The target is a bacterial DUF3127 domain-containing protein.

Target sequence: MDLQLKGRVVQILEEQSGEGKNGPWRKRDFILEIPGKYPRKVCITQWGENIDAQAVQQNAEVTVSIDIQSREYKGNWYTDVKAWKVEQGSGNQQEQAPPPPSAEGFTIDKDFDDMDDDLPF

Starting minibinder: SEELIRELEAALEEYTYLSEEDRQAYRAALEAIRRGGMTLDELMRRARRERSDSLMRVVNIMYEIAYRLQ

In silico complex, binder last:
């Protein structure tokens, strides 16, 4: 059974690495915001070469396939959410605005009054 | 290492939700490590070349186990 989360990458944390007795290791976390009435953020971990194989970019809409596990250490429980596959696009997210003659910067179009992502295109 | 191999073997029994395809990939990866001395990075690169979701998943599990065991 596959577990998946759909959302937007809102933060990418700095990669960590080191040399362990079982070889070199690399770890990078990113924060996924899950939409809904009560938007929630989930910290998701990528390990090793999976970091390079799964292009995680700021503000990307993604579907993340995960495994979840917890560990106990000295009475404290730590839950890891690990990404093993990240796919671009969350649902039907393939809208592409055609380049209007005045699309550059949107500073010359009509006043958009606000800065929402509802572009008139 | 022998400790890593033993821990990887034991962990497979704890991942009761893995499909049989995933379990086969896990056993194959473990054998490649045991016999061939392959690293987890080499195995992940193989998984990408072969476009094997099962191998990507199980190697990802192995990364964390190796990290925690140190």
């Amino acid at each position: 059974m596959d577990l998946q989360l759909k959302g937007r990458v809102v933060q990418i944390l700095e990669e960590q690495s080191g040399e362990g007795k079982n070889g070199p290791w690399r770890k990078r976390d990113f924060i996924l915001e899950i939409p809904g009435k009560y938007p929630r953020k989930v910290c998701i971990t990528q390990w090793g070469e999976n970091i390079d194989a799964q292009a995680v970019q700021q503000n990307a809409e993604v579907t993340v396939s995960i495994d979840i596990q917890s560990r106990e250490y000295k009475g404290n429980w730590y839950t890891d959410v690990k990404a093993w596959k990240v796919e671009q696009g969350s649902g039907n997210q393939q809208e592409q605005a055609p380049p209007p003659p005045s699309a550059e910067g949107f500073t010359i179009d009509k006043d958009f009054d606000d800065m929402d992502d509802d572009l008139p295109f | 290492s022998e400790e890593l191999i033993r821990e990887l073997e034991a962990a497979l029994e704890e991942y009761t939700y893995l499909s049989e395809e995933d379990r086969q990939a896990y056993r194959a990866a473990l054998e490649a490590i045991r016999r061939g001395g392959m690293t987890l990075d080499e195995l992940m690169r193989r998984a990408r070349r072969e476009r094997s979701d099962s191998l990507m998943r199980v190697v990802n599990i192995m990364y964390e186990i190796a990290y925690r065991l140190q």

All structures here were computed rather than measured, so every effect on binding is a prediction.

The first trial combined R45Y and Y67V, and the variant was predicted to bind far worse than the starting design, which remained the template for further changes. On the binder's third helix, R45 had formed a salt bridge with target E49, while Y67 on the fourth lay against target W25 and W47. The variant could not be placed reliably, so the lost charge and the lost aromatic ring were both only suspects.

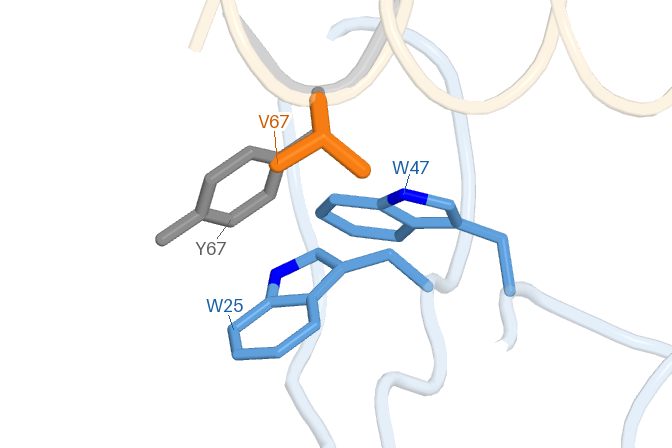
Y67V beside target W25 and W47, with the old side chain in gray, the new one in orange and target residues in blue. In every panel, a dashed line is a polar contact in that particular model; only those that persist from model to model count as bonds in the text.

With E64G and Q70M, predicted binding was about the same, and the template was kept. Methionine at the binder's tail rested on target G20 and W25, as glutamine had. Glycine in helix 4 gave up packing against target W47 and a salt bridge to K82, but also removed a negative charge near target D80, which may have offset the loss.

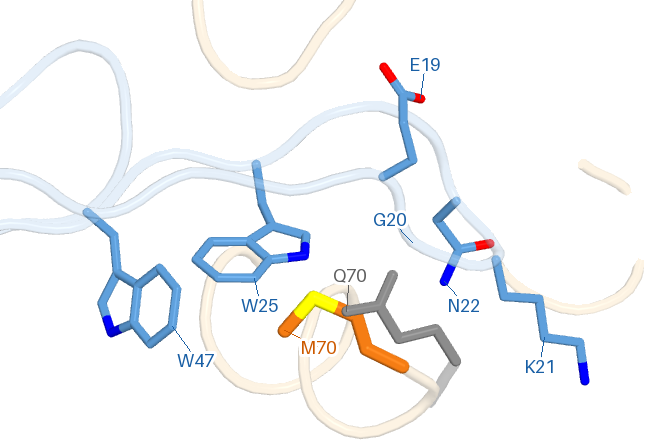
Q70M with target G20, K21, N22 and W25.

M44H and Y63R made a much poorer predicted binder. M44 in helix 3 had touched target E49, and Y63 in helix 4 had covered target W47 and G48 while hydrogen bonding to the E49 backbone. No dependable pose emerged. Arginine may be a poor substitute for a ring on that surface, though the histidine could also have been responsible.

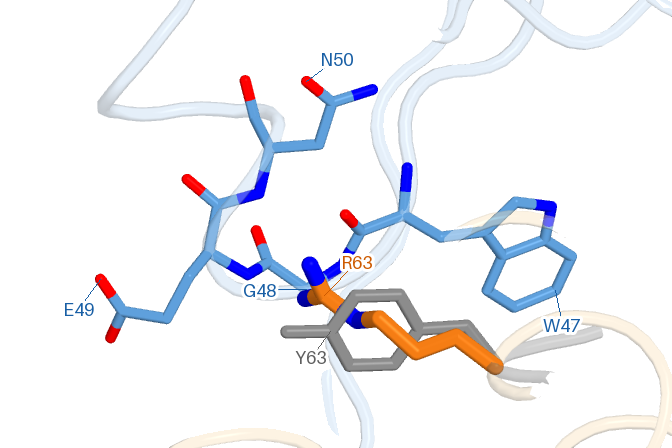
Y63R with target W47, G48, E49 and N50.

The modelled interaction got weaker with E3W and D41N. In helix 1, tryptophan traded a salt bridge with target K21 for a glancing touch on N22. In helix 3, asparagine stayed against target E49 without the aspartate's repelling charge. The lost salt bridge plausibly outweighed that relief.

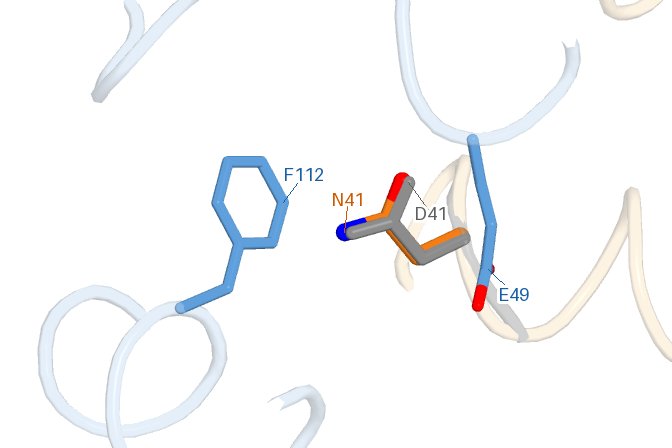
D41N near target E49 and F112.

Next, N60D and Y63T were predicted to impair binding severely. N60 in helix 4 had sat against target W84, hydrogen bonding to N50 and the backbone of A83. Aspartate cannot donate hydrogen bonds as asparagine does, and threonine lacks tyrosine's reach over target W47. Either might have mattered, but the variant had no trustworthy placement to inspect.

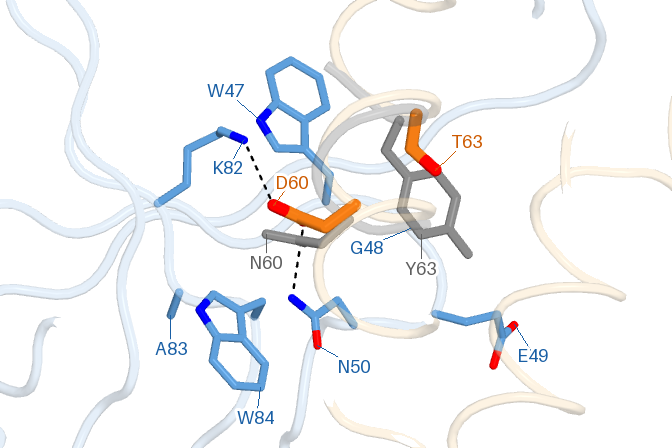
N60D and Y63T among target W47, E49, N50, A83 and W84.

Pairing N60H with Q70I also gave a far poorer predicted binder, again without a reliable pose. Histidine may have been too bulky for the site beside target N50 and W84. Isoleucine, meanwhile, put a branched, nonpolar group where glutamine had met target G20 and W25, and the two effects could not be separated.

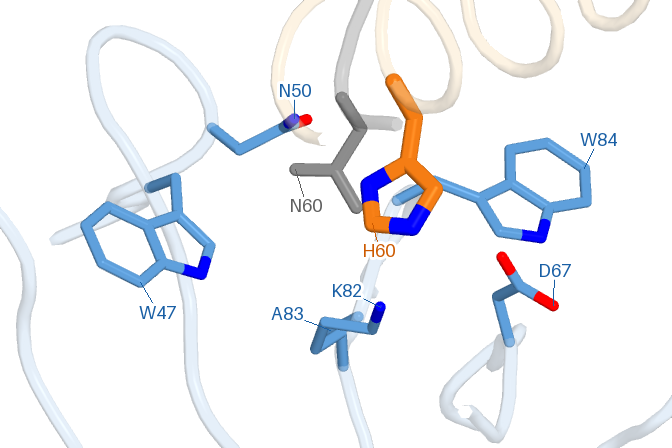
N60H surrounded by target residues including N50, K82, A83 and W84.

I61L with Q70N was predicted to improve binding, and this design became the template. Leucine in helix 4 leaned on target D67 just as isoleucine had. The shorter amide at the tail left target W25 but kept G20, and hydrogen bonded to the K21 and N22 backbone and the N22 side chain. Binder A66 lost its own bond to N22. The tail's new bonds were a plausible source of the gain, although leucine may have contributed.

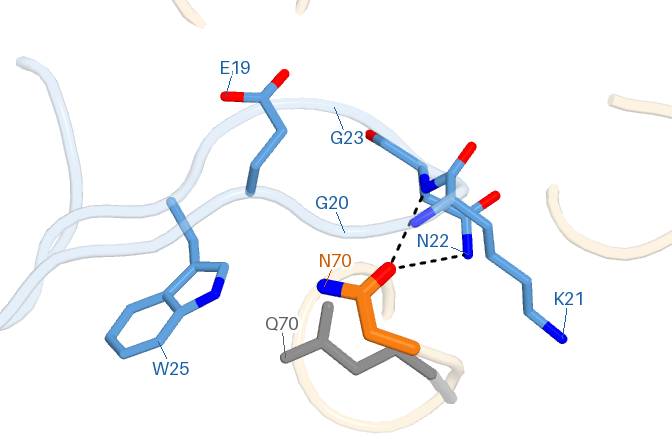
Q70N alongside target G20, K21, N22 and W25.

The modelled interaction got stronger with Y26W and L69M, and both were carried forward. Position 26 in helix 2 made no lasting target contact with either ring, and position 69 kept its backbone hydrogen bond to target K21. These contacts did not explain the gain. It may have been indirect, since binder L4 picked up packing against target N22 and binder Y15 a hydrogen bond to target Q69.

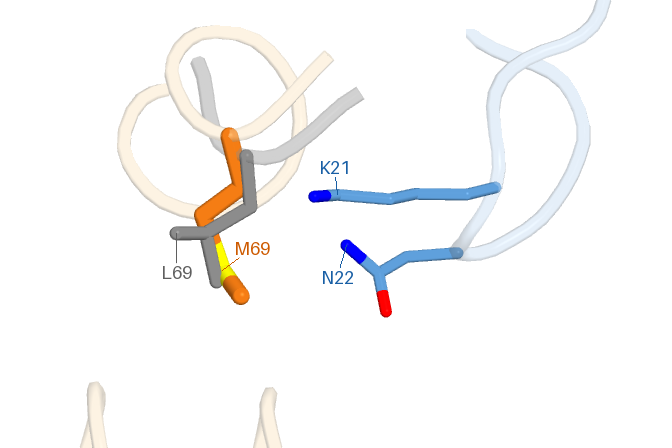
L69M next to target K21 and N22.

Y67F alone left predicted binding essentially unchanged and was not adopted. Phenylalanine lay against target W25 and W47 as tyrosine had, suggesting that the ring did the work and the hydroxyl added little.

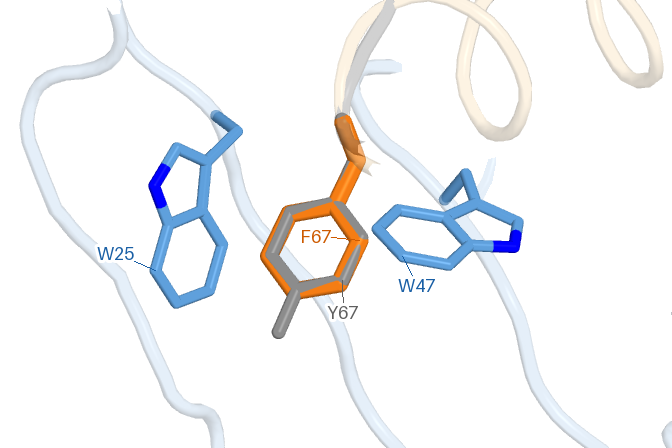
Y67F with target W25 and W47.

A variant carrying R48Y and R68D was predicted to bind far worse. In helix 3, tyrosine touched target A53 and Q54 but lost the salt bridge that R48 made with E49 in this template. In helix 4, R68 had paired with target D80 and lain along R71 despite their like charges, whereas aspartate held no stable contact. Binder R57 also lost its bridge to target D67, so the cost probably reflected broken charge pairs.

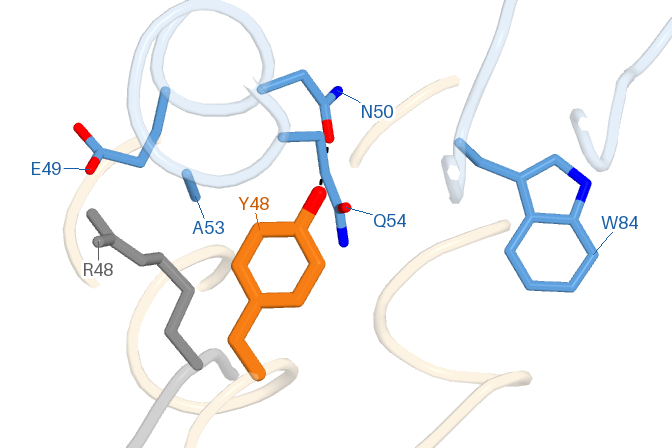
R48Y near target E49, N50, A53 and Q54.

On its own, N70W made the modelled interaction much weaker. Asparagine had touched target G20 and hydrogen bonded to the K21 backbone, but tryptophan found no lasting partner. The neighbouring binder M69 lost its bond to K21 too. This target loop apparently suited a small polar group much better than a large, rigid ring.

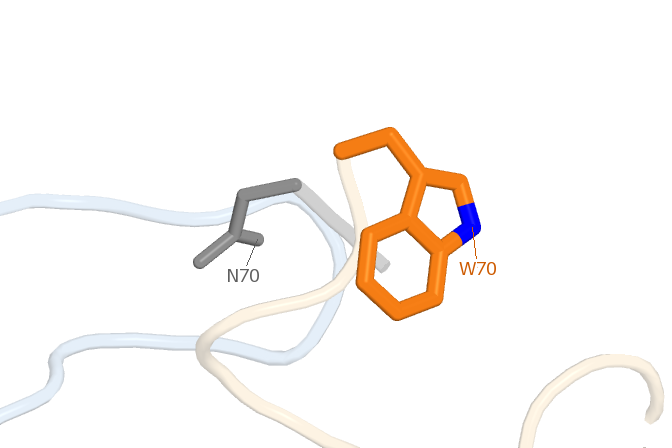
N70W, with no target residue close enough to be drawn.

Y15E together with L61S gave a poorer predicted binder. In a binder loop, Y15 had hydrogen bonded to target Q69, and glutamate offered no steady replacement. Serine only grazed target D67, which also lost its hydrogen bond from binder Y17 and its salt bridge with binder R57. Leucine's bulk may have helped hold that patch together, though neither change was tested alone.

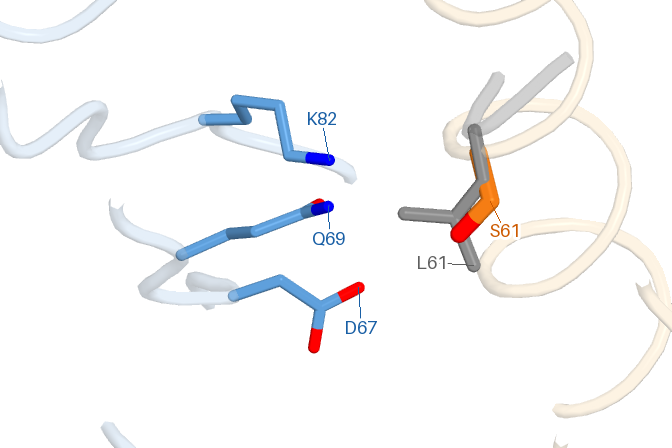
L61S facing target D67, Q69 and K82.

The single change D53Q was predicted to impair binding. Aspartate in helix 4 had nestled against target W84 and K85, forming a salt bridge with the lysine. Glutamine kept the W84 contact but offered K85 only a neutral hydrogen bond, which suggested that the negative charge mattered.

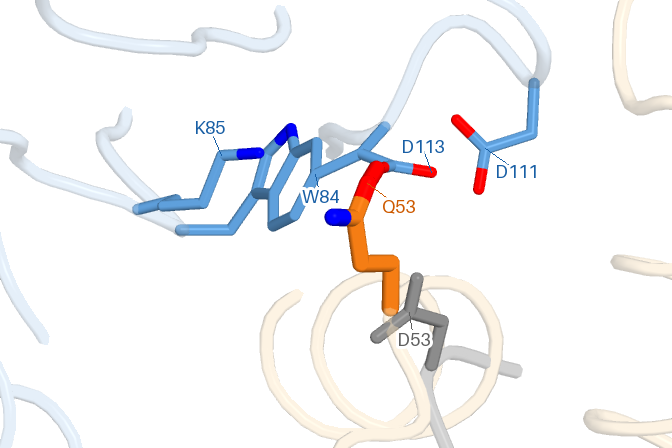
D53Q with target W84, K85, D111 and D113.

M44N and N60T produced a better predicted binder, which became the new template. Asparagine at 44 replaced methionine's packing against target E49 and N50 with a hydrogen bond to N50. Threonine at 60 kept the bond to target N50 and the contact with W84, while giving up the bond to the A83 backbone. Binder M56 also settled against target W84, and binder R57 against D67. Compact, neutral polar groups may have let the helices sit more snugly, but the credit belonged to the pair.

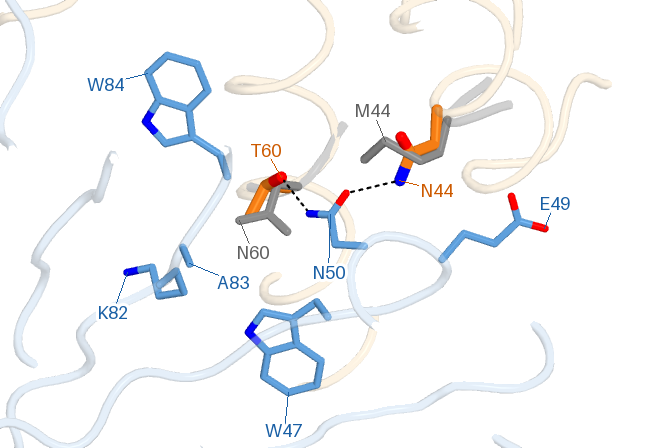
N60T and M44N among target E49, N50, A83 and W84.

With D53A and L61F, the modelled interaction got far weaker. Alanine still touched target W84 but lost K85, echoing the charge loss in D53Q. Phenylalanine spread beyond target D67 to Q69 and K82, yet the salt bridges from binder R57 to D67 and from binder R48 to target E49 disappeared. The larger ring may have shifted the binder, adding to the cost of the missing aspartate.

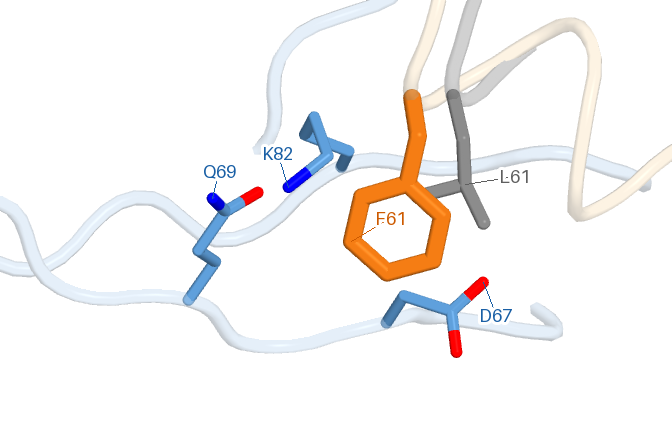
L61F beside target D67, Q69 and K82.

E21A was predicted to improve binding and was kept. Neither glutamate nor alanine at this position in the binder's second helix made sustained contact with the target. Elsewhere, the hydrogen bond to target Q69 passed from binder Y15 to Y17. Alanine favors helices and may have steadied the fold, but the contacts gave no clear explanation.

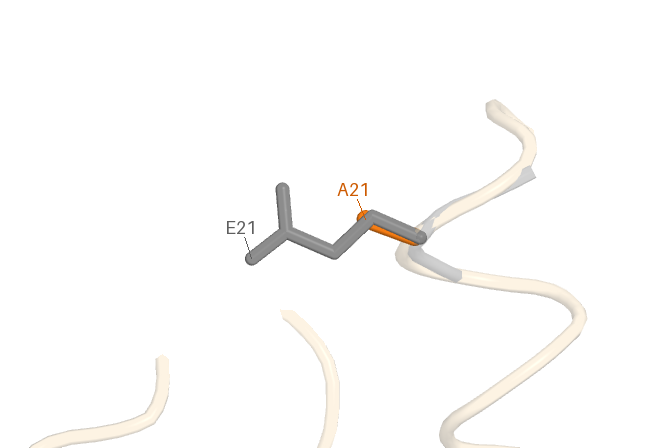
E21A, with no target residue near enough to appear.

That design was the best overall. It carried E21A, Y26W, M44N, N60T, I61L, L69M and Q70N, and was predicted to bind far better than the starting design.

Final sequence: SEELIRELEAALEEYTYLSEADRQAWRAALEAIRRGGMTLDELNRRARRERSDSLMRVVTLMYEIAYRMN

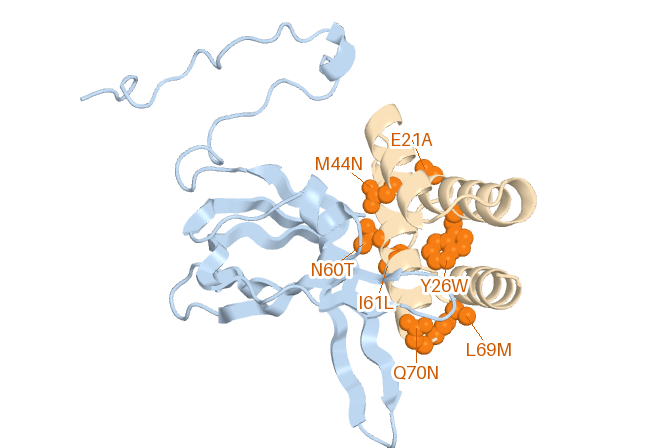
The whole final complex, with the target in pale blue, the binder in pale orange and side chains that differ from the start as orange spheres.

Against this target, the predictions favored an interface built mainly on the binder's fourth helix, with aromatic rings at 63 and 67 covering the target's W47 and W25 patch. Tyrosine and phenylalanine served about equally at 67. Around that core they favored complementary charges: aspartate at 53 for target K85, and arginines at 45 and 48 for target E49, at 57 for target D2 and D67, and at 68 for target D80. Glutamate at 3 similarly matched target K21. Of these charges, only position 53 was tested alone.

The best predicted binder also had small, neutral polar residues at 44 and 60 facing target N50, a medium-sized leucine at 61 against target D67, and asparagine at 70 for the backbone of the target's G20 to N22 loop. The clearest things to avoid were tryptophan at 70 and loss of the charge at 53. Paired changes also argued, less directly, against removing the rings at 63 or 67, replacing the arginines at 45, 48 or 68, putting aspartate or histidine at 60, and making 61 as small as serine or as large as phenylalanine.